# Tuning a nanobody against a Streptomycetaceae metal-binding protein

Target, a metal-binding protein from Streptomycetaceae (possibly one domain of it): MGSACALLTLAGCSSGDGTGPATTSASSAATGTSPGGTRIVIENFAFSPANLRVRPGAKVTVVNRDSAAHTVTATGDKVFDTGTIGGGATTTFTAPSTAGSYSYLCTIHPNMKGTLVVT

Starting nanobody, numbered sequentially rather than by an antibody scheme: DVQLVESGGGLVQPGGSLRLSCAASGFSISRYSMGWFRQAPGKEREFIGSITWSGDLTFYAVSEKGRFTISRDNSKNTLYLQMNSLRPEDTAVYYCAAFGTAPELAKDYWGQGTLVTVSS

Predicted structure:
């Protein structure tokens, strides 16, 4: 019983900002002040959360749980673009440093949309 | 027997126009997002644009600079690429692809390509 630290490893029992694909399911590695969920999860052809709030310049982790490939691509100024994220893969991108609301989509499935709110 | 077959490629002068077709057989494209890609000799495959399964949204790579238009006719099971103001750097093999839009449509399909040569 006592499954130790539930989540994953405690290697980062503390906060940090690294990214770590815990078997592709989780990100985390180095942590500092709790970054709190600077994660976009792709599942069933949808981005979750649909509106993600991040700090300027934050590292955003994208976890693709679909077998299909997807992208996270800003629609306006192209200020971020992960490129193709293969099925099951995890990647990161850096959020814009200017506060604002940034729409993005999957270029392969343009009906898949989300918003990154930098505050 | 599932396939996508591109047609309409050929030799065209700079400034000219060309319309490519991509006909699907063995499956209906009506549930698939569709895209056009190209690959010039010695280069990586380049995304041109995509269109939703219903045709209500399109997305284009900035590199095409408004010269290309993607459309589809699901009743004819066909995807189209209208290319205008062609330049020598548009010379490439052009591919269409169908991408699933749901977990039960997991397989993507790619055509074999059609060559477009823009040369005077």

All structures and binding outcomes here are predictions, with no experimental measurements behind them.

## 1. Position 57

Problem: Is it correct to say that L to I at binder position 57 outperforms the starting design?

Solution: Yes, it is predicted to bind better. In the binder's CDR2 loop, leucine only grazes target P110, N111 and K113, whereas isoleucine rests against P110 and N111. Branching closer to the backbone may fit this target loop more snugly. This variant becomes the working design.

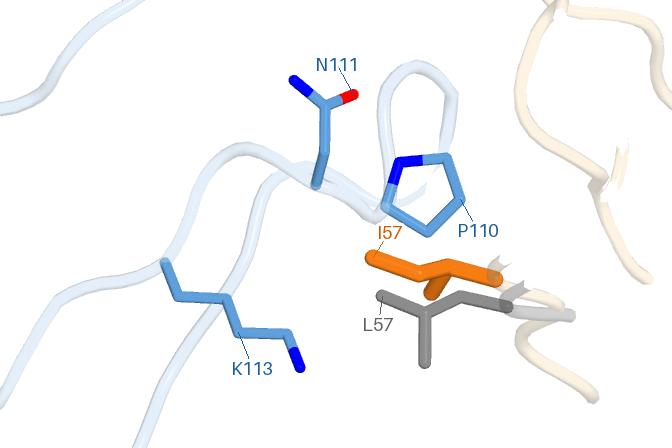
L to I at position 57, with the old side chain gray, the new one orange and target P110, N111 and K113 blue. In every panel, a dashed line is a polar contact in that particular model; the text follows the consensus of the predictions, so the two can differ.

## 2. Position 33

Problem: Does S to D at binder position 33, in CDR1, strengthen binding?

Solution: Yes, predicted binding strengthens. Serine hydrogen-bonds to the backbone of target I108, while aspartate lies against target H109 instead. A carboxylate may be a favorable polar partner for that histidine, outweighing the lost bond. D33 joins I57 in the working design.

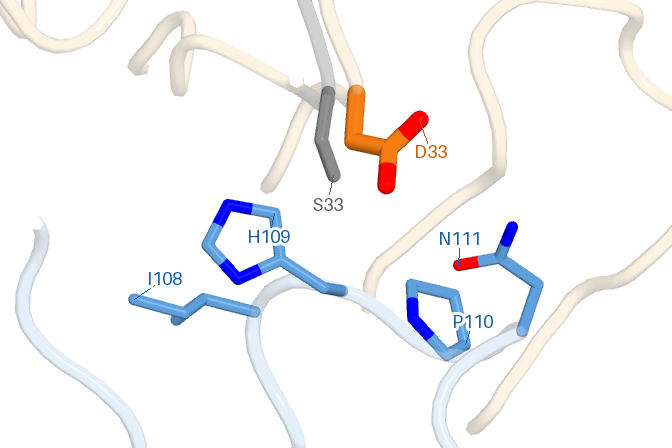
S to D at position 33, beside target I108, H109, P110 and N111.

## 3. Positions 59 and 101

Problem: Should we worry that F to T at binder position 59, with T to L at position 101, might wreck binding?

Solution: Yes, binding is predicted to worsen greatly, and neither substitution is kept. Binder F59 contacts target T75, L105 and T107, while T101 in CDR3 brushes target F45. The variant cannot be placed reliably, so its new contacts are unknown. Losing the broad aromatic ring could matter, but either substitution may be responsible.

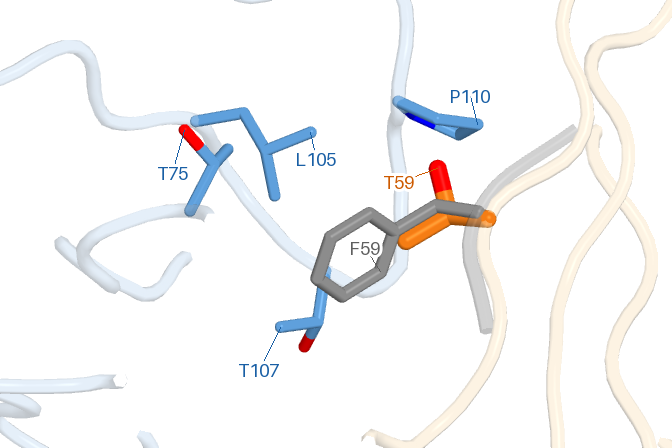
F to T at position 59, overlaid on the earlier pose near target T75, L105, T107 and P110.

## 4. Positions 57 and 100

Problem: Is I to L at binder position 57, with G to Q at position 100, better, worse or the same as the working design?

Solution: Far worse in the prediction, so both are dropped. Binder G100 hydrogen-bonds through its backbone to target H109, and glutamine may crowd that close approach. Leucine already trailed isoleucine beside target P110 and N111. With no dependable model of the variant, the two effects remain entangled.

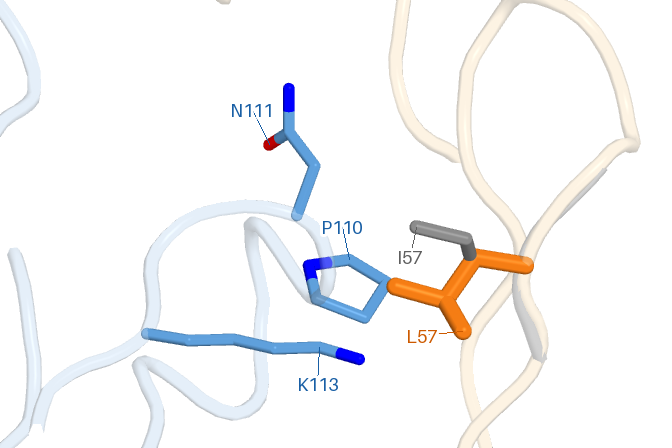
I to L at position 57, overlaid on the earlier pose near target P110, N111 and K113.

## 5. Positions 57 and 101

Problem: Good or bad for binding: I to M at binder position 57, with T to Y at position 101?

Solution: Bad, with a large predicted loss, and neither is kept. Flexible methionine might fit target P110 and N111 less neatly than isoleucine, or tyrosine might be too large near target F45. The variant's placement is too uncertain to tell.

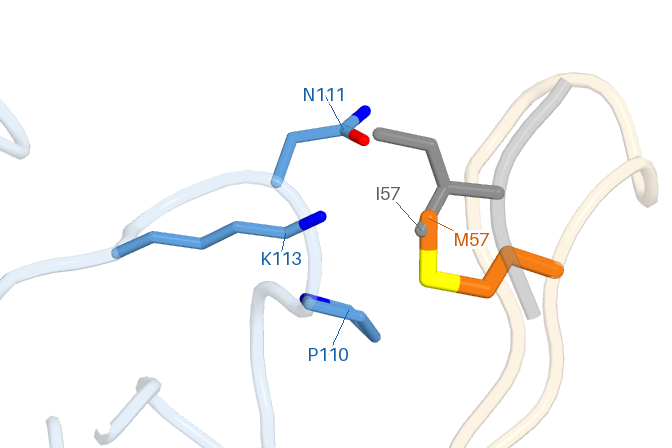
I to M at position 57, beside target P110, N111 and K113.

## 6. Positions 33 and 99

Problem: Is it fair to say that D to V at binder position 33, with F to V at position 99, outperforms the working design?

Solution: No, it is predicted to underperform badly, so D33 and F99 stay. One valine removes the charge beside target H109, and the other removes the CDR3 ring lying against target I108. Either loss could explain why no clear binding arrangement emerges.

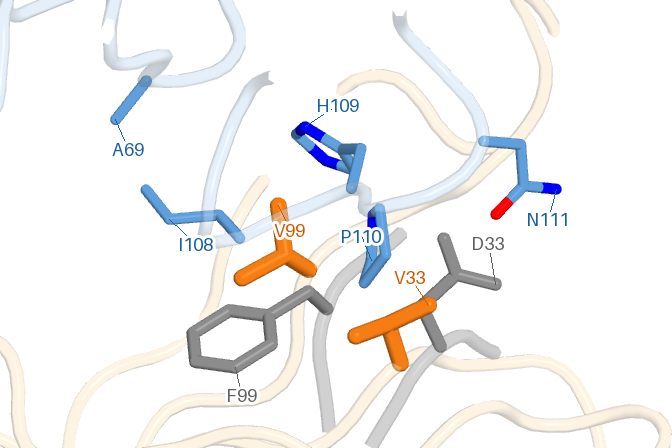
D to V at position 33 and F to V at position 99, with target A69, I108, H109, P110 and N111.

## 7. Position 50

Problem: Does S to H at binder position 50 strengthen binding?

Solution: No, predicted binding gets much weaker, and serine is retained. In CDR2, S50 hydrogen-bonds to the backbone of target T107 and nestles against target P110. The variant yields no trustworthy complex, but a histidine ring probably cannot fit where the small hydroxyl does.

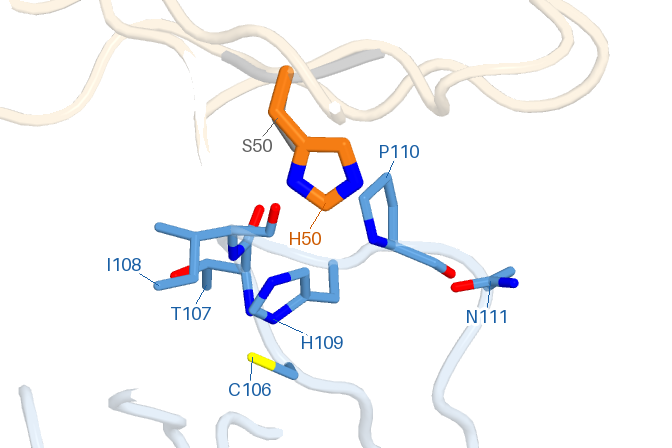
S to H at position 50, overlaid on the earlier pose near target C106 through N111.

## 8. Position 33

Problem: Is there reason to fear D to N at binder position 33?

Solution: Yes, binding is expected to fall sharply, so D33 remains. Asparagine is about the size of the aspartate that touches target H109, yet the model no longer settles on an interface. Because the amide is neutral, this suggests that negative charge matters here, beyond shape alone.

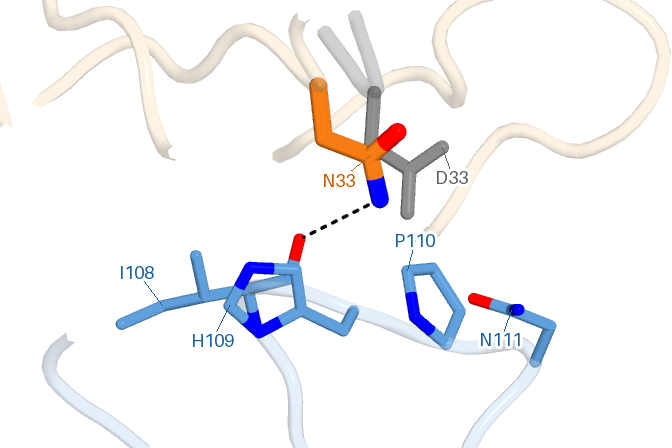
D to N at position 33, beside target I108, H109, P110 and N111.

## 9. Positions 52 and 99

Problem: Is T to L at binder position 52, with F to W at position 99, better, worse or the same for binding?

Solution: Much worse, as modelled, and both are discarded. Binder T52 sits against target P110 and N111, and binder F99 against target I108. Both substitutions add bulk where the proteins already meet. Crowding at either site is plausible, though the new contacts are unresolved.

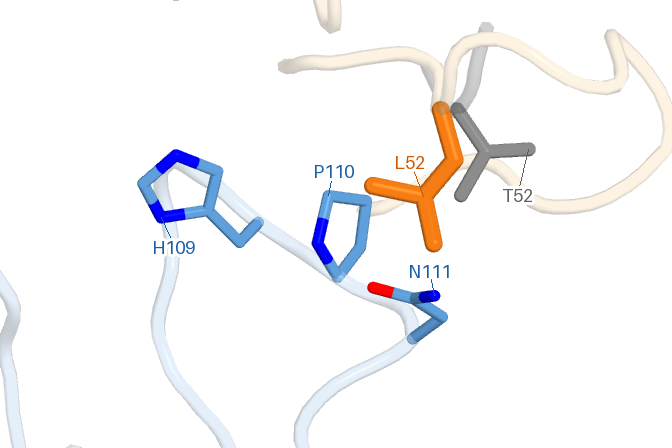
T to L at position 52, overlaid on the earlier pose near target H109, P110 and N111.

## 10. Position 101

Problem: Good or bad for binding: T to Y at binder position 101 alone?

Solution: Bad, by a wide predicted margin, so T101 stays. Threonine only skims target F45, but offering that ring an aromatic partner leaves the binder without a reliable placement. There may be too little room. This substitution could by itself account for the loss in variant 5, leaving methionine's effect there unknown.

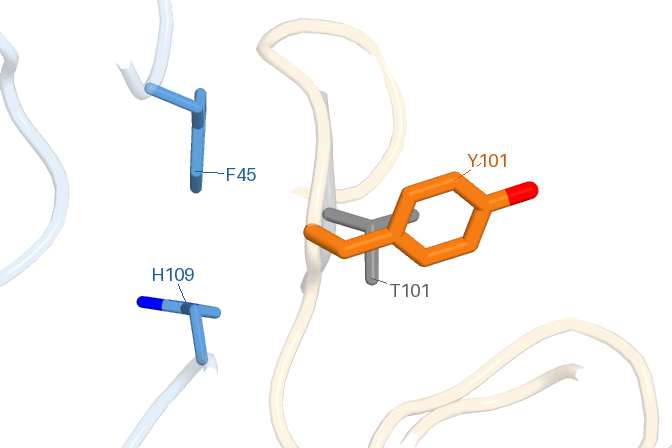
T to Y at position 101, beside target F45 and H109.

## 11. Position 99

Problem: Is it correct that F to G at binder position 99 outperforms the working design?

Solution: No, its predicted binding is far poorer, and it is set aside. Glycine removes the side chain covering target I108, and no convincing interface remains. The likely cost is lost hydrophobic contact, perhaps along with a floppier CDR3.

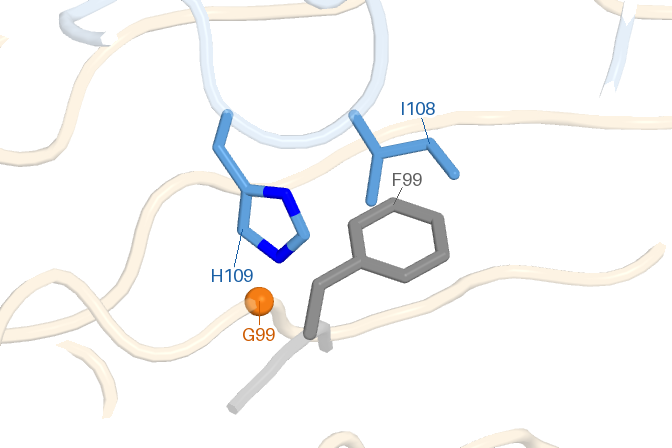
F to G at position 99, beside target I108 and H109.

## 12. Position 57

Problem: Does I to K at binder position 57 strengthen binding?

Solution: No, computed binding weakens greatly, and lysine is rejected. It replaces a compact contact with target P110 and N111 by a long, positive side chain near target K113. Repulsion between the lysines is a reasonable inference, although the variant's geometry is uncertain.

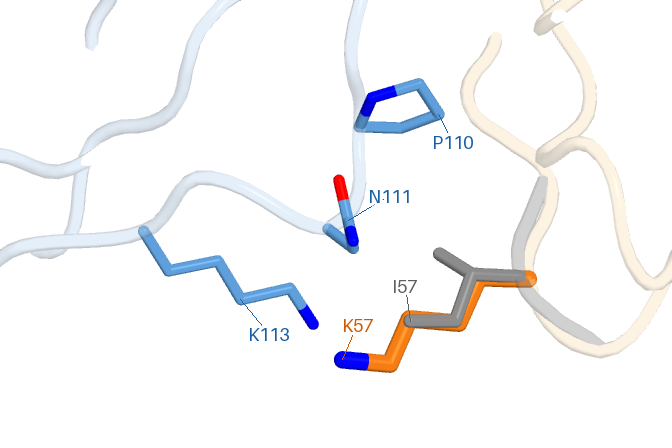
I to K at position 57, overlaid on the earlier pose near target P110, N111 and K113.

## 13. Position 33

Problem: Should D to L at binder position 33 worry us?

Solution: Yes, binding is predicted to deteriorate severely, so aspartate stays. Leucine brings nonpolar bulk to the spot beside target H109, and the binder finds no well-defined position. Serine, asparagine and leucine all trail aspartate, consistent with a preference for a short, acidic side chain.

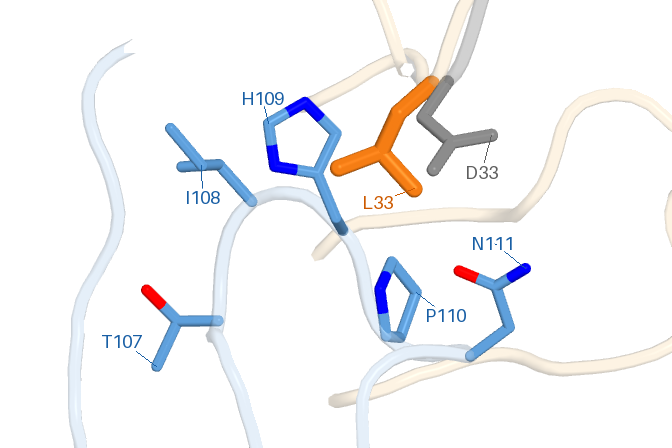
D to L at position 33, overlaid on the earlier pose near target T107 through N111.

## 14. Position 103

Problem: Is P to I at binder position 103 better, worse or the same as the working design?

Solution: Worse, according to the prediction, and proline is kept. In CDR3, P103 rests against target F45, while isoleucine makes only glancing contact with target N44 and F45. Proline's ring often sits well on aromatic side chains, and its rigidity may also hold the loop in place.

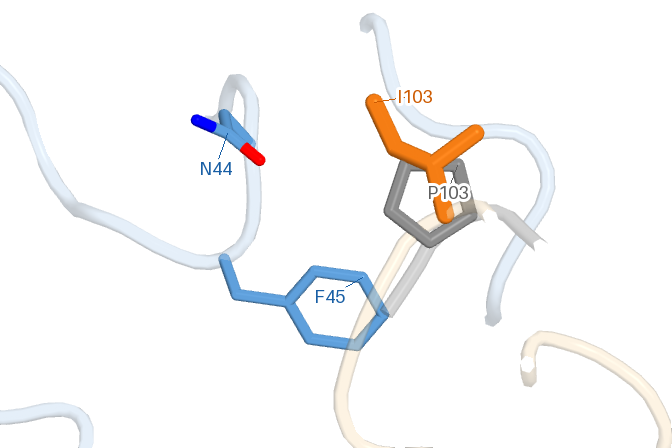
P to I at position 103, beside target N44 and F45.

## 15. Positions 57 and 100

Problem: Good or bad for binding: I to E at binder position 57, with G to P at position 100?

Solution: Good. Predicted binding improves, and both enter the working design. Glutamate trades isoleucine's contacts with target P110 and N111 for a salt bridge to target K113, which fits lysine's poor showing at position 57. Proline preserves glycine's backbone hydrogen bond to target H109 and may stiffen CDR3. Neither is tested alone, so the gain belongs to the pair.

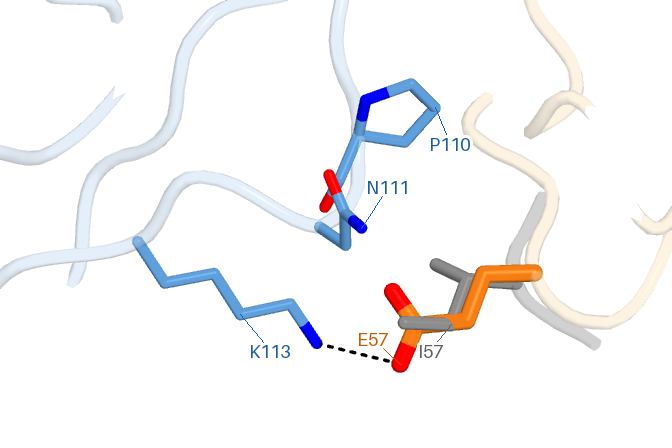
I to E at position 57, beside target P110, N111 and K113.

## 16. Position 99

Problem: Can we say that F to W at binder position 99 outperforms the updated working design?

Solution: No, it is predicted to fall far behind, so F99 stays. Phenylalanine now contacts both target I108 and H109, whereas tryptophan gives no credible complex. Being aromatic is apparently not enough, perhaps because the double ring exceeds the available space.

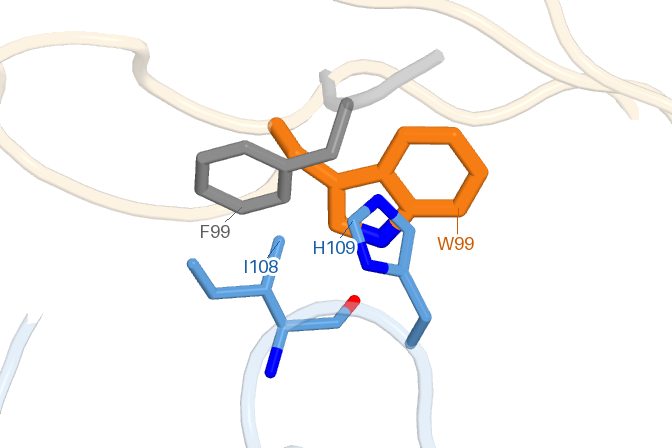
F to W at position 99, beside target I108 and H109.

## 17. Positions 99 and 102

Problem: Does F to G at binder position 99, with A to S at position 102, strengthen binding?

Solution: No, modelled binding gets far weaker, and neither is adopted. The ring against target I108 and H109 disappears, and a side chain at the edge of target F45 gains a hydroxyl. The resulting contacts are unclear. Glycine alone was very costly in variant 11, so this says little about serine.

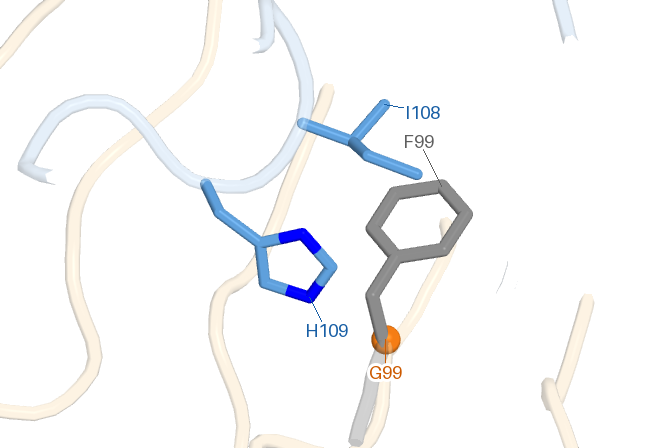
F to G at position 99, overlaid on the earlier pose near target I108 and H109.

## 18. Position 59

Problem: Should we be concerned about F to D at binder position 59?

Solution: Yes, a large drop in binding is predicted, and F59 remains. Its ring spans target T75, L105 and T107, while the aspartate variant cannot be positioned with confidence. A short, charged group probably covers the leucine and the threonine methyl groups poorly and is costly to bury.

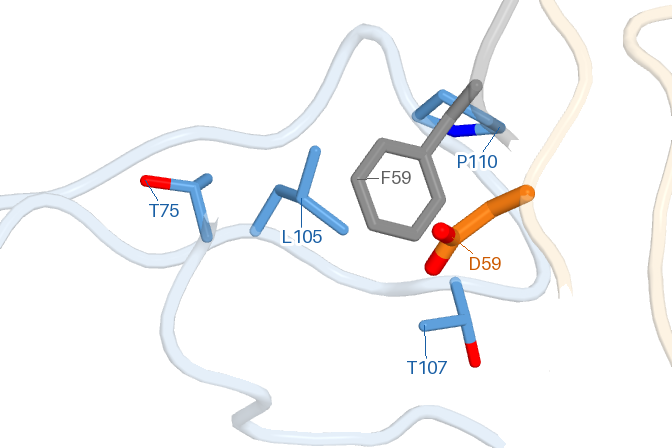
F to D at position 59, beside target T75, L105, T107 and P110.

## What this target wants

The best design overall is variant 15: DVQLVESGGGLVQPGGSLRLSCAASGFSISRYDMGWFRQAPGKEREFIGSITWSGDETFYAVSEKGRFTISRDNSKNTLYLQMNSLRPEDTAVYYCAAFPTAPELAKDYWGQGTLVTVSS

It differs from the start by S to D at position 33, L to E at position 57 and G to P at position 100. It is predicted to bind far better than the start, with moderate confidence in the modelled interface.

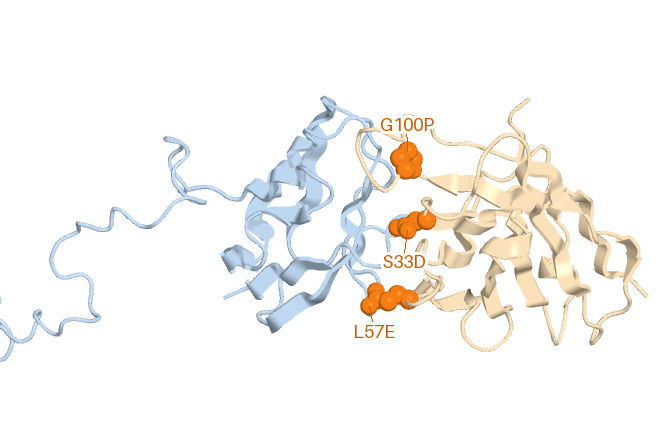
The final complex, with the target pale blue, the binder pale orange and side chains that differ from the start as orange spheres.

The predictions favor a binder fitted closely around the target loop from T107 to N111. They prefer a short acidic side chain, D33, beside target H109. They also favor the pairing of E57, which reaches target K113, with P100, whose backbone bonds to H109.

Phenylalanines supply much of the nonpolar contact: binder F99 against target I108 and H109, F59 across target T75, L105 and T107, and the untested framework residue F47 against target T107. Compact binder residues complete the fit, with S50 bonding to the target's T107 backbone, T52 against target P110 and N111, and P103 against target F45.

The predictions argue against neutral replacements at binder position 33, positive charge at 57, aspartate at 59, a much smaller or larger residue at 99, bulky rings at 50 or 101, and exchanging proline for isoleucine at 103.